# Fitting a nanobody to ATP phosphoribosyltransferase

The surface of ATP phosphoribosyltransferase considered here sets charged side chains beside nonpolar ones, across helices, strands and loops. A binder must cover enough of it to hold on while compensating the polar groups that it strips of water.

Target sequence: MKIVDIITESSTKLIANKKSWAEPDKRNDIQEIKTLLLAVIEARGKVLIDLNVHEKNLDAVIEALPAMKKPTVSKLYKSDYYAVETVISKNNINILIPKLKAMGAEDILELDISKIVH

Starting nanobody: QVQLQESGGGLVQAGGSLRLSCAASGRSLAKADLGWYRQAPGKERELVATITPSGTQAYADSVRGRFTIARDNAKNTVYLQMNSLNPEDTAVYYCNAEEYEEEIGDSYFYWGQGTQVTVSS

Predicted structure:
Amino acid sequence: MKIVDIITESSTKLIANKKSWAEPDKRNDIQEIKTLLLAVIEARGKVLIDLNVHEKNLDAVIEALPAMKKPTVSKLYKSDYYAVETVISKNNINILIPKLKAMGAEDILELDISKIVH
Amino acid sequence: QVQLQESGGGLVQAGGSLRLSCAASGRSLAKADLGWYRQAPGKERELVATITPSGTQAYADSVRGRFTIARDNAKNTVYLQMNSLNPEDTAVYYCNAEEYEEEIGDSYFYWGQGTQVTVSS
């Protein structure tokens, strides 16, 4: 048996038969399964945040977000408001939401994510 | 790794002022979001004030106009100036730092031990 990847920090591992790993079609199938399993695990600790914010507060709200990833920012139709979407960790979400609200964020949604594929 | 230590709490008469300080050791807070939170007996912890690395400030409605958050990166310290205190401000005040870590794609949160502020009528 060959360790293909470490799926989590626990002792849980994805394993494959050495013969199957050596066959190109079977390796591709195993790698597709790995991709989907890692996507579920990647999503478990994360949520999608969706909020509205007036342009005067946009830079402050973006700076307050914990991610280095650039959020999706979309201007609302015929409005000075923007929609901001980004994926963030569930860790301390109860601290983040009040901070975003204090920075001017409105209509803050916390959405579950089923899978994240990078 | 990071240790946050609050100081400056105490007993003060209504209408009075206090200045809280929170000093960090272990690493620089210059790139961290810094904040003050408070918890009164029988209540949930609530945001009081926060300040970004660029210096943008935000306040809870209940303290806006009376409290001022400031950071001094050279001293690795964040402050809360509290003016026009009233008995409803009585709580344990906690310093908080949130720092994004690129290697994990997530933030670390650090908390102080808290300092008691008591406002007598």

Residues are numbered sequentially along each chain, without an antibody numbering scheme. All structures and binding effects are computed, and none has been tested by experiment. Each mutant is made from, and compared with, the baseline, the best design so far. The first baseline is the starting nanobody, which has no reliably modelled position on the target.

## 1. Position 100

With tyrosine 100 changed to phenylalanine in the binder's CDR3 loop, predicted affinity stays about where it was. The ring loses only its hydroxyl, and the placement remains uncertain. The baseline keeps Tyr100.

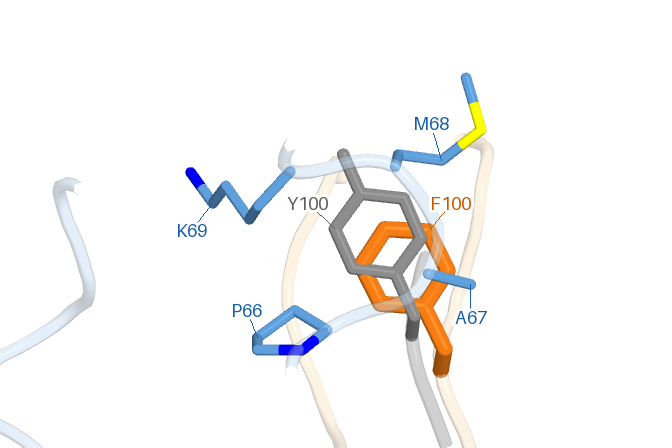
Tyrosine 100 (gray, old) to phenylalanine (orange, new), with target Pro66, Ala67, Met68 and Lys69 in blue. Each close-up shows one of several predicted models, with close polar atoms joined by dashes; the description keeps to bonds found in a majority of the models.

## 2. Position 102

For the binder carrying glutamate 102 to leucine, also in CDR3, modelled association is disfavored relative to the baseline. A carboxylate gives way to a branched hydrocarbon, but no dependable contacts explain the loss.

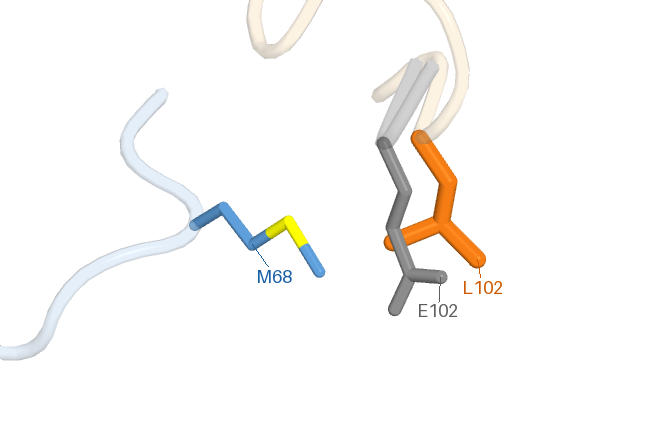
Glutamate 102 to leucine, with target Met68.

## 3. Position 102

Glutamate 102 to alanine is predicted to be a roughly neutral change, and is not kept. The complex is still poorly defined, but the result suggests that losing the charge does not alone explain leucine's penalty.

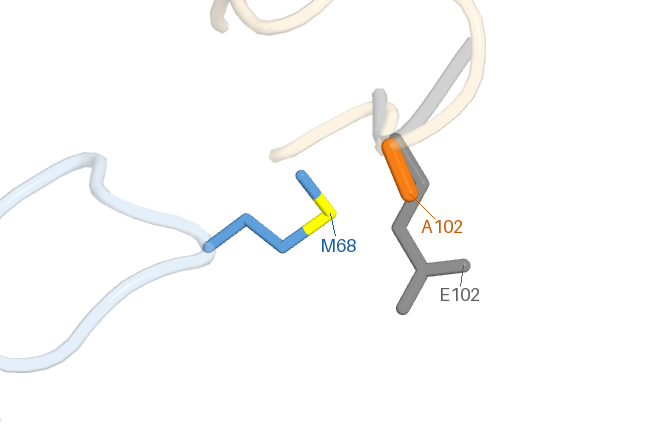
Glutamate 102 to alanine, with target Met68.

## 4. Position 106

The binder's CDR3 is altered by changing aspartate 106 to asparagine. Its predicted grip loosens. The amide preserves size but removes the charge, which may therefore matter, although neither model offers trustworthy contacts.

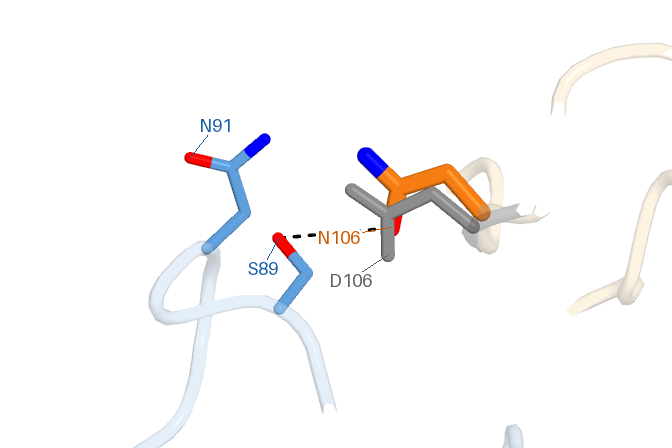
Aspartate 106 to asparagine, with target Ser89 and Asn91.

## 5. Positions 100 and 106

For the mutant combining tyrosine 100 to threonine with aspartate 106 to asparagine, modelled binding deteriorates. Asn106 is already unfavorable alone, and with the placement unresolved, the effect of losing the ring is unknown.

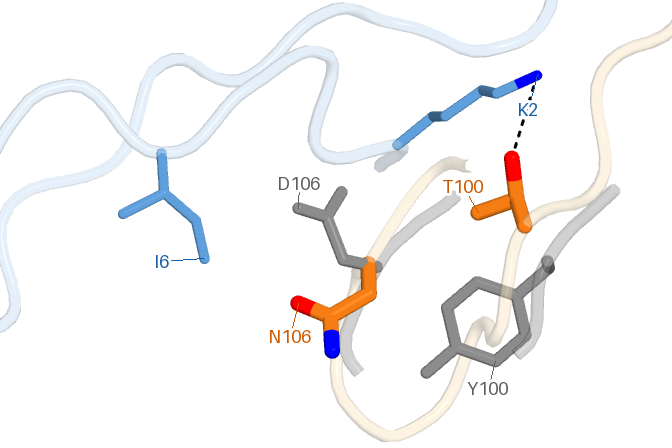
Tyrosine 100 to threonine and aspartate 106 to asparagine, with the old binder laid onto the new pose and target Lys2 and Ile6 drawn.

## 6. Positions 100 and 106

With tyrosine 100 changed to phenylalanine and aspartate 106 to glutamine, predicted affinity falls. No settled complex emerges. Since Phe100 alone is about neutral, the longer, uncharged Gln106 is the likelier cause.

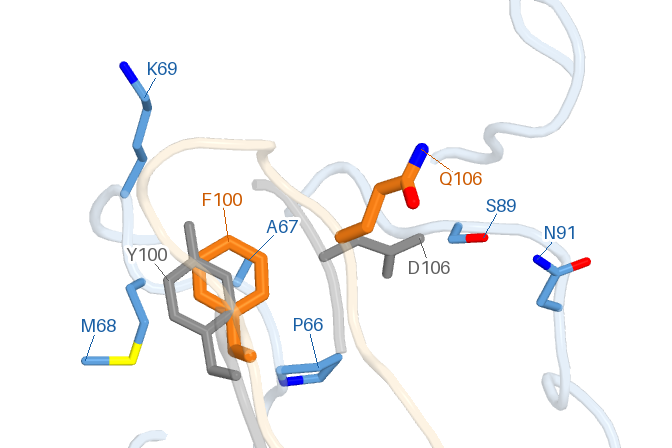
Tyrosine 100 to phenylalanine and aspartate 106 to glutamine, with target Pro66 through Lys69, Ser89 and Asn91.

## 7. Positions 50 and 106

For the binder carrying threonine 50 to tryptophan in CDR2 and aspartate 106 to leucine, computed association is less favorable than the baseline's. Both changes substitute larger hydrophobic groups for polar ones. The binding geometry stays uncertain, and their effects cannot be separated.

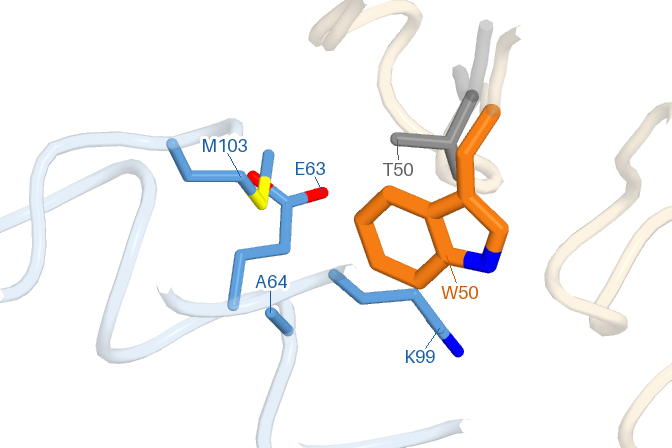
Threonine 50 to tryptophan, with target Glu63, Ala64, Lys99 and Met103.

## 8. Positions 54 and 106

Changing serine 54 to glutamate in CDR2 and aspartate 106 to serine gives what is predicted to be a weaker binder. A negative charge moves between loops, with no reliable contacts to show which change is costly. Every mutant lacking Asp106 has so far fared worse.

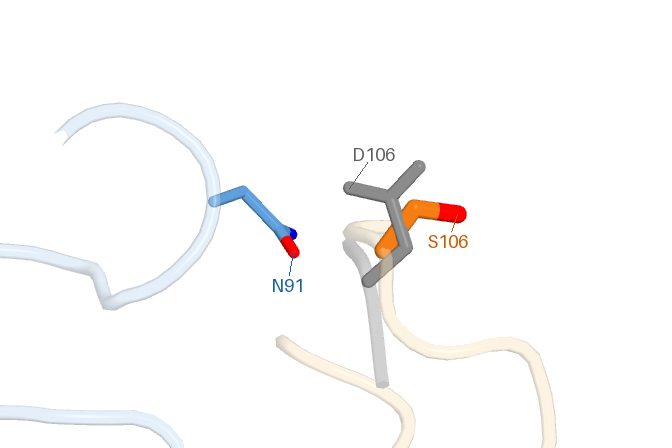
Aspartate 106 to serine, with the old binder laid onto the new pose and target Asn91 drawn.

## 9. Position 59

The binder's CDR2 is altered by changing tyrosine 59 to tryptophan. Its modelled grip is much as it was. The larger ring leaves the placement unresolved, and the baseline stands.

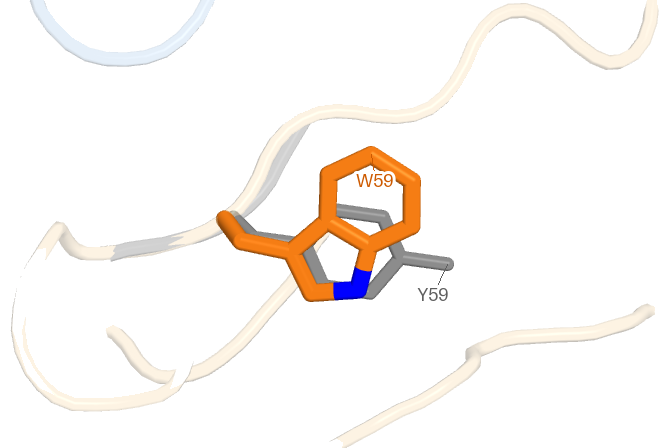
Tyrosine 59 to tryptophan, with no target residue close enough to draw.

## 10. Position 33

For the aspartate 33 to glutamate mutant, in CDR1, predicted binding deteriorates. The carboxylate reaches one methylene farther, but the models are too uncertain to say what it meets.

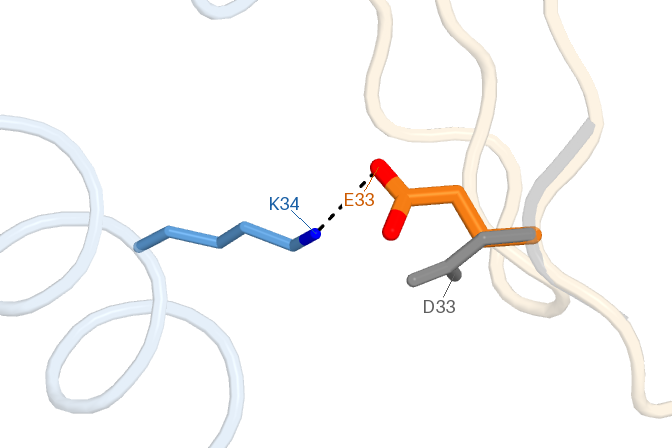
Aspartate 33 to glutamate, with the old binder laid onto the new pose and target Lys34 drawn.

## 11. Position 33

With aspartate 33 changed to isoleucine, predicted affinity rises. The binder now takes a credible position, with Ile33 resting against Ala64 in a target helix. Alanine's methyl group offers a carboxylate nothing in return for lost water, so a hydrocarbon plausibly suits it better than either aspartate or glutamate. This mutant becomes the baseline.

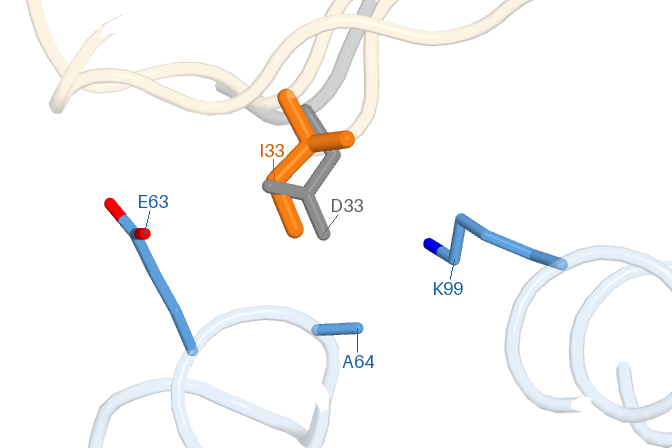
Aspartate 33 to isoleucine, with target Glu63, Ala64 and Lys99.

## 12. Position 52

For the binder carrying threonine 52 to aspartate in CDR2, modelled association is strongly disfavored relative to the baseline. Thr52 lies against target Glu63 and hydrogen-bonds to it, whereas with Asp52 the complex loses its defined arrangement. The likely reason is that a hydroxyl donor becomes a negative charge facing another carboxylate. Thr52 stays.

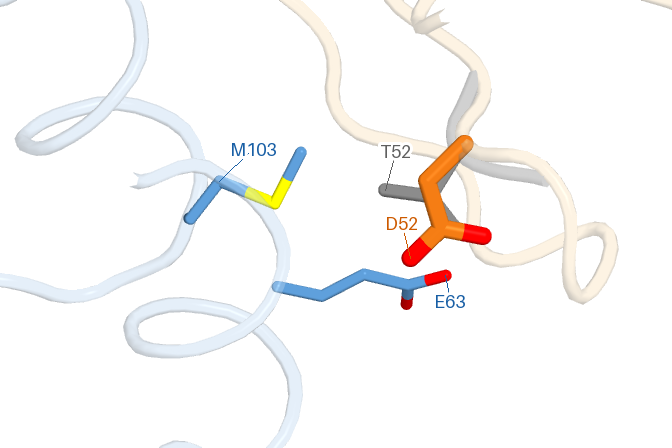
Threonine 52 to aspartate, with the mutant laid onto the earlier pose and target Glu63 and Met103 drawn.

## 13. Position 56

Changing threonine 56 to tyrosine in CDR2 yields what is predicted to be a better binder. Threonine only grazes target Ala60 and Glu63, while the tyrosine lies against both and reaches Asp59. The broader coverage appears to outweigh a lost contact between the binder's framework Leu47 and target Pro98. Tyr56 joins Ile33 in the baseline.

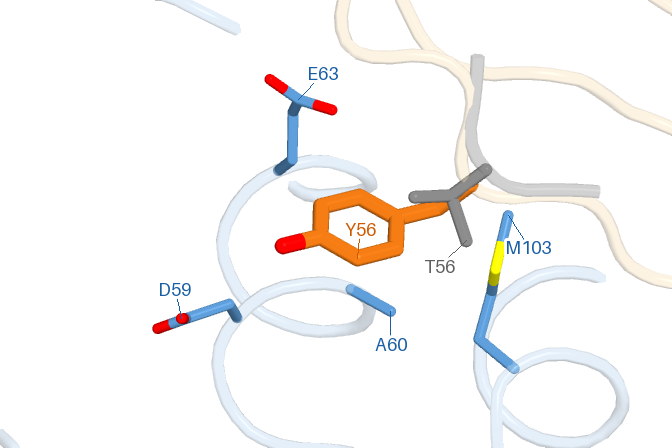
Threonine 56 to tyrosine, with target Asp59, Ala60, Glu63 and Met103.

## 14. Position 52

The binder is altered by changing threonine 52 to phenylalanine. Its computed grip loosens. The ring touches target Glu63, Ala64, Lys99 and Met103, but cannot supply threonine's hydrogen bond to Glu63.

Nearby, binder Tyr56 gains target Met103 but loses Asp59, while binder Ile33 and Pro53 part from target Ala64 and Glu63, respectively. The bulk seems to displace its neighbors. Together with the aspartate result, this suggests that the position needs a small hydrogen-bond donor, and Thr52 is retained.

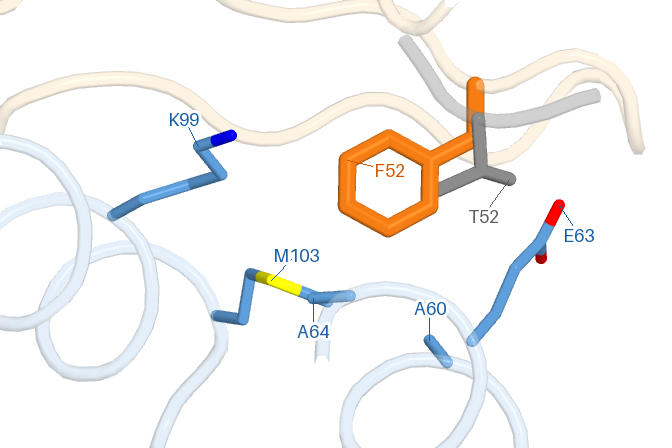
Threonine 52 to phenylalanine, with target Ala60, Glu63, Ala64, Lys99 and Met103.

## 15. Position 55

For the glycine 55 to lysine mutant, in CDR2, predicted binding persists essentially unchanged. Glycine just brushes target Glu63, and lysine makes no lasting contact, probably remaining in solvent. Proximity to an acid does not guarantee a salt bridge. The change is not kept.

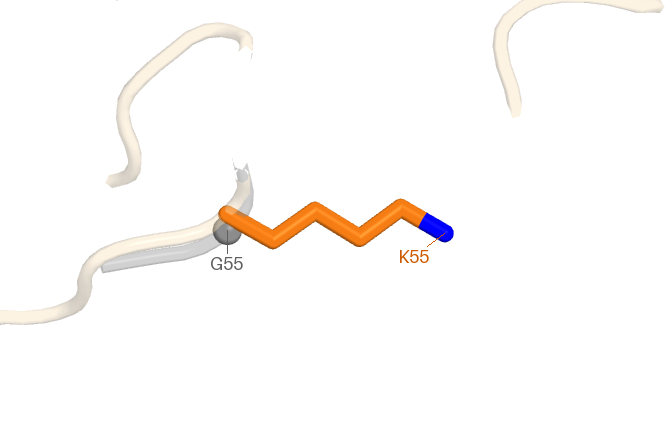
Glycine 55 to lysine, with no target residue close enough to draw.

## 16. Positions 100 and 102

With tyrosine 100 changed to phenylalanine and glutamate 102 to arginine, predicted affinity rises. Tyr100 leans on target Met68, whereas Phe100 lies across Glu63, Ala64, Leu65 and Pro66, where the helix runs into a loop. Glu102 has no persistent partner, but Arg102 hydrogen-bonds to the backbone of target Leu65 and Ala67. Its guanidinium can donate to carbonyl oxygens, as the side chains of glutamate, leucine and alanine cannot.

Binder Tyr56 also shifts, leaving target Asp59 and Glu63 to rest on Met103 and hydrogen-bond to Asn57 and the Met103 backbone. Phe100 alone was neutral in the starting design, but neither change is tested singly on this baseline, so the credit belongs to the pair. Both are kept.

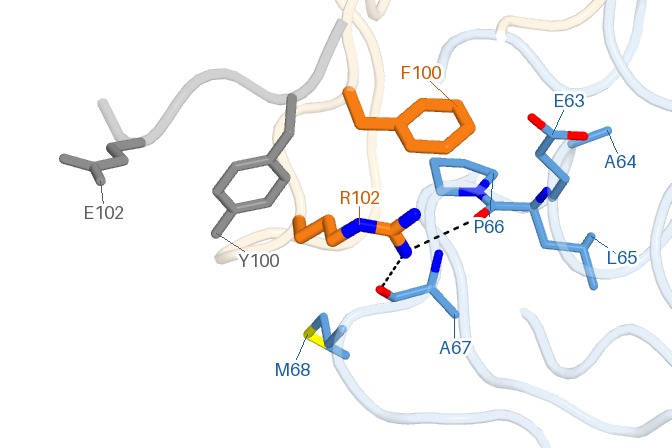
Tyrosine 100 to phenylalanine and glutamate 102 to arginine, with target Glu63 through Met68.

## What the target favors

The best design carries Ile33, Tyr56, Phe100 and Arg102. It is predicted to bind far better than the starting nanobody, with moderate confidence in its interface.

Final sequence: QVQLQESGGGLVQAGGSLRLSCAASGRSLAKAILGWYRQAPGKERELVATITPSGYQAYADSVRGRFTIARDNAKNTVYLQMNSLNPEDTAVYYCNAEEFEREIGDSYFYWGQGTQVTVSS

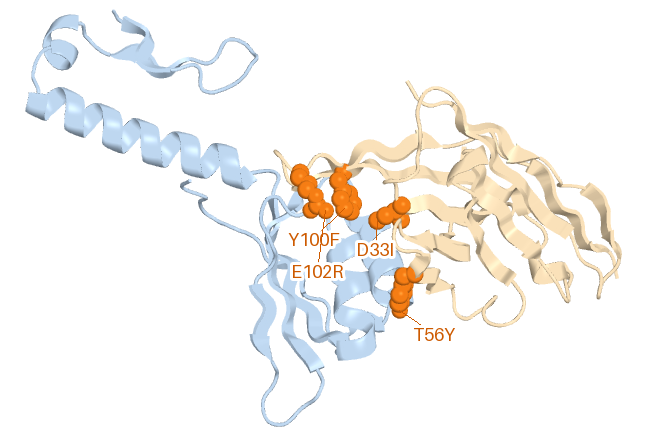
The final complex, with the target pale blue, the binder pale orange and the changed side chains as orange spheres.

Around the target helix bearing Ala60, Glu63 and Ala64, the predictions favor a nonpolar side chain at binder position 33 and aromatic rings at 56 and 100. Target Glu63 calls for small donors, supplied by binder Thr52 and Ser54, while the adjoining loop backbone suits a long donor such as Arg102.

On the other target helix, Lys99 forms a salt bridge with binder Glu98 and is contacted by Leu47 and Thr50. Binder Ala58 covers target Ala102 and Met103, and binder Phe109 meets target Asn92 and Ile95. These contacts are not individually tested. Binder Asp106 hydrogen-bonds to target Ser89, Asn91 and Asn92, flanked by backbone bonds from Gly105 and Ser107, which may explain why its replacements fare poorly.

The predictions thus favor keeping a carboxylate at binder position 106, and avoiding an acid at 33, leucine at 102 and, above all, negative charge at 52, where a bulky ring is also unfavorable.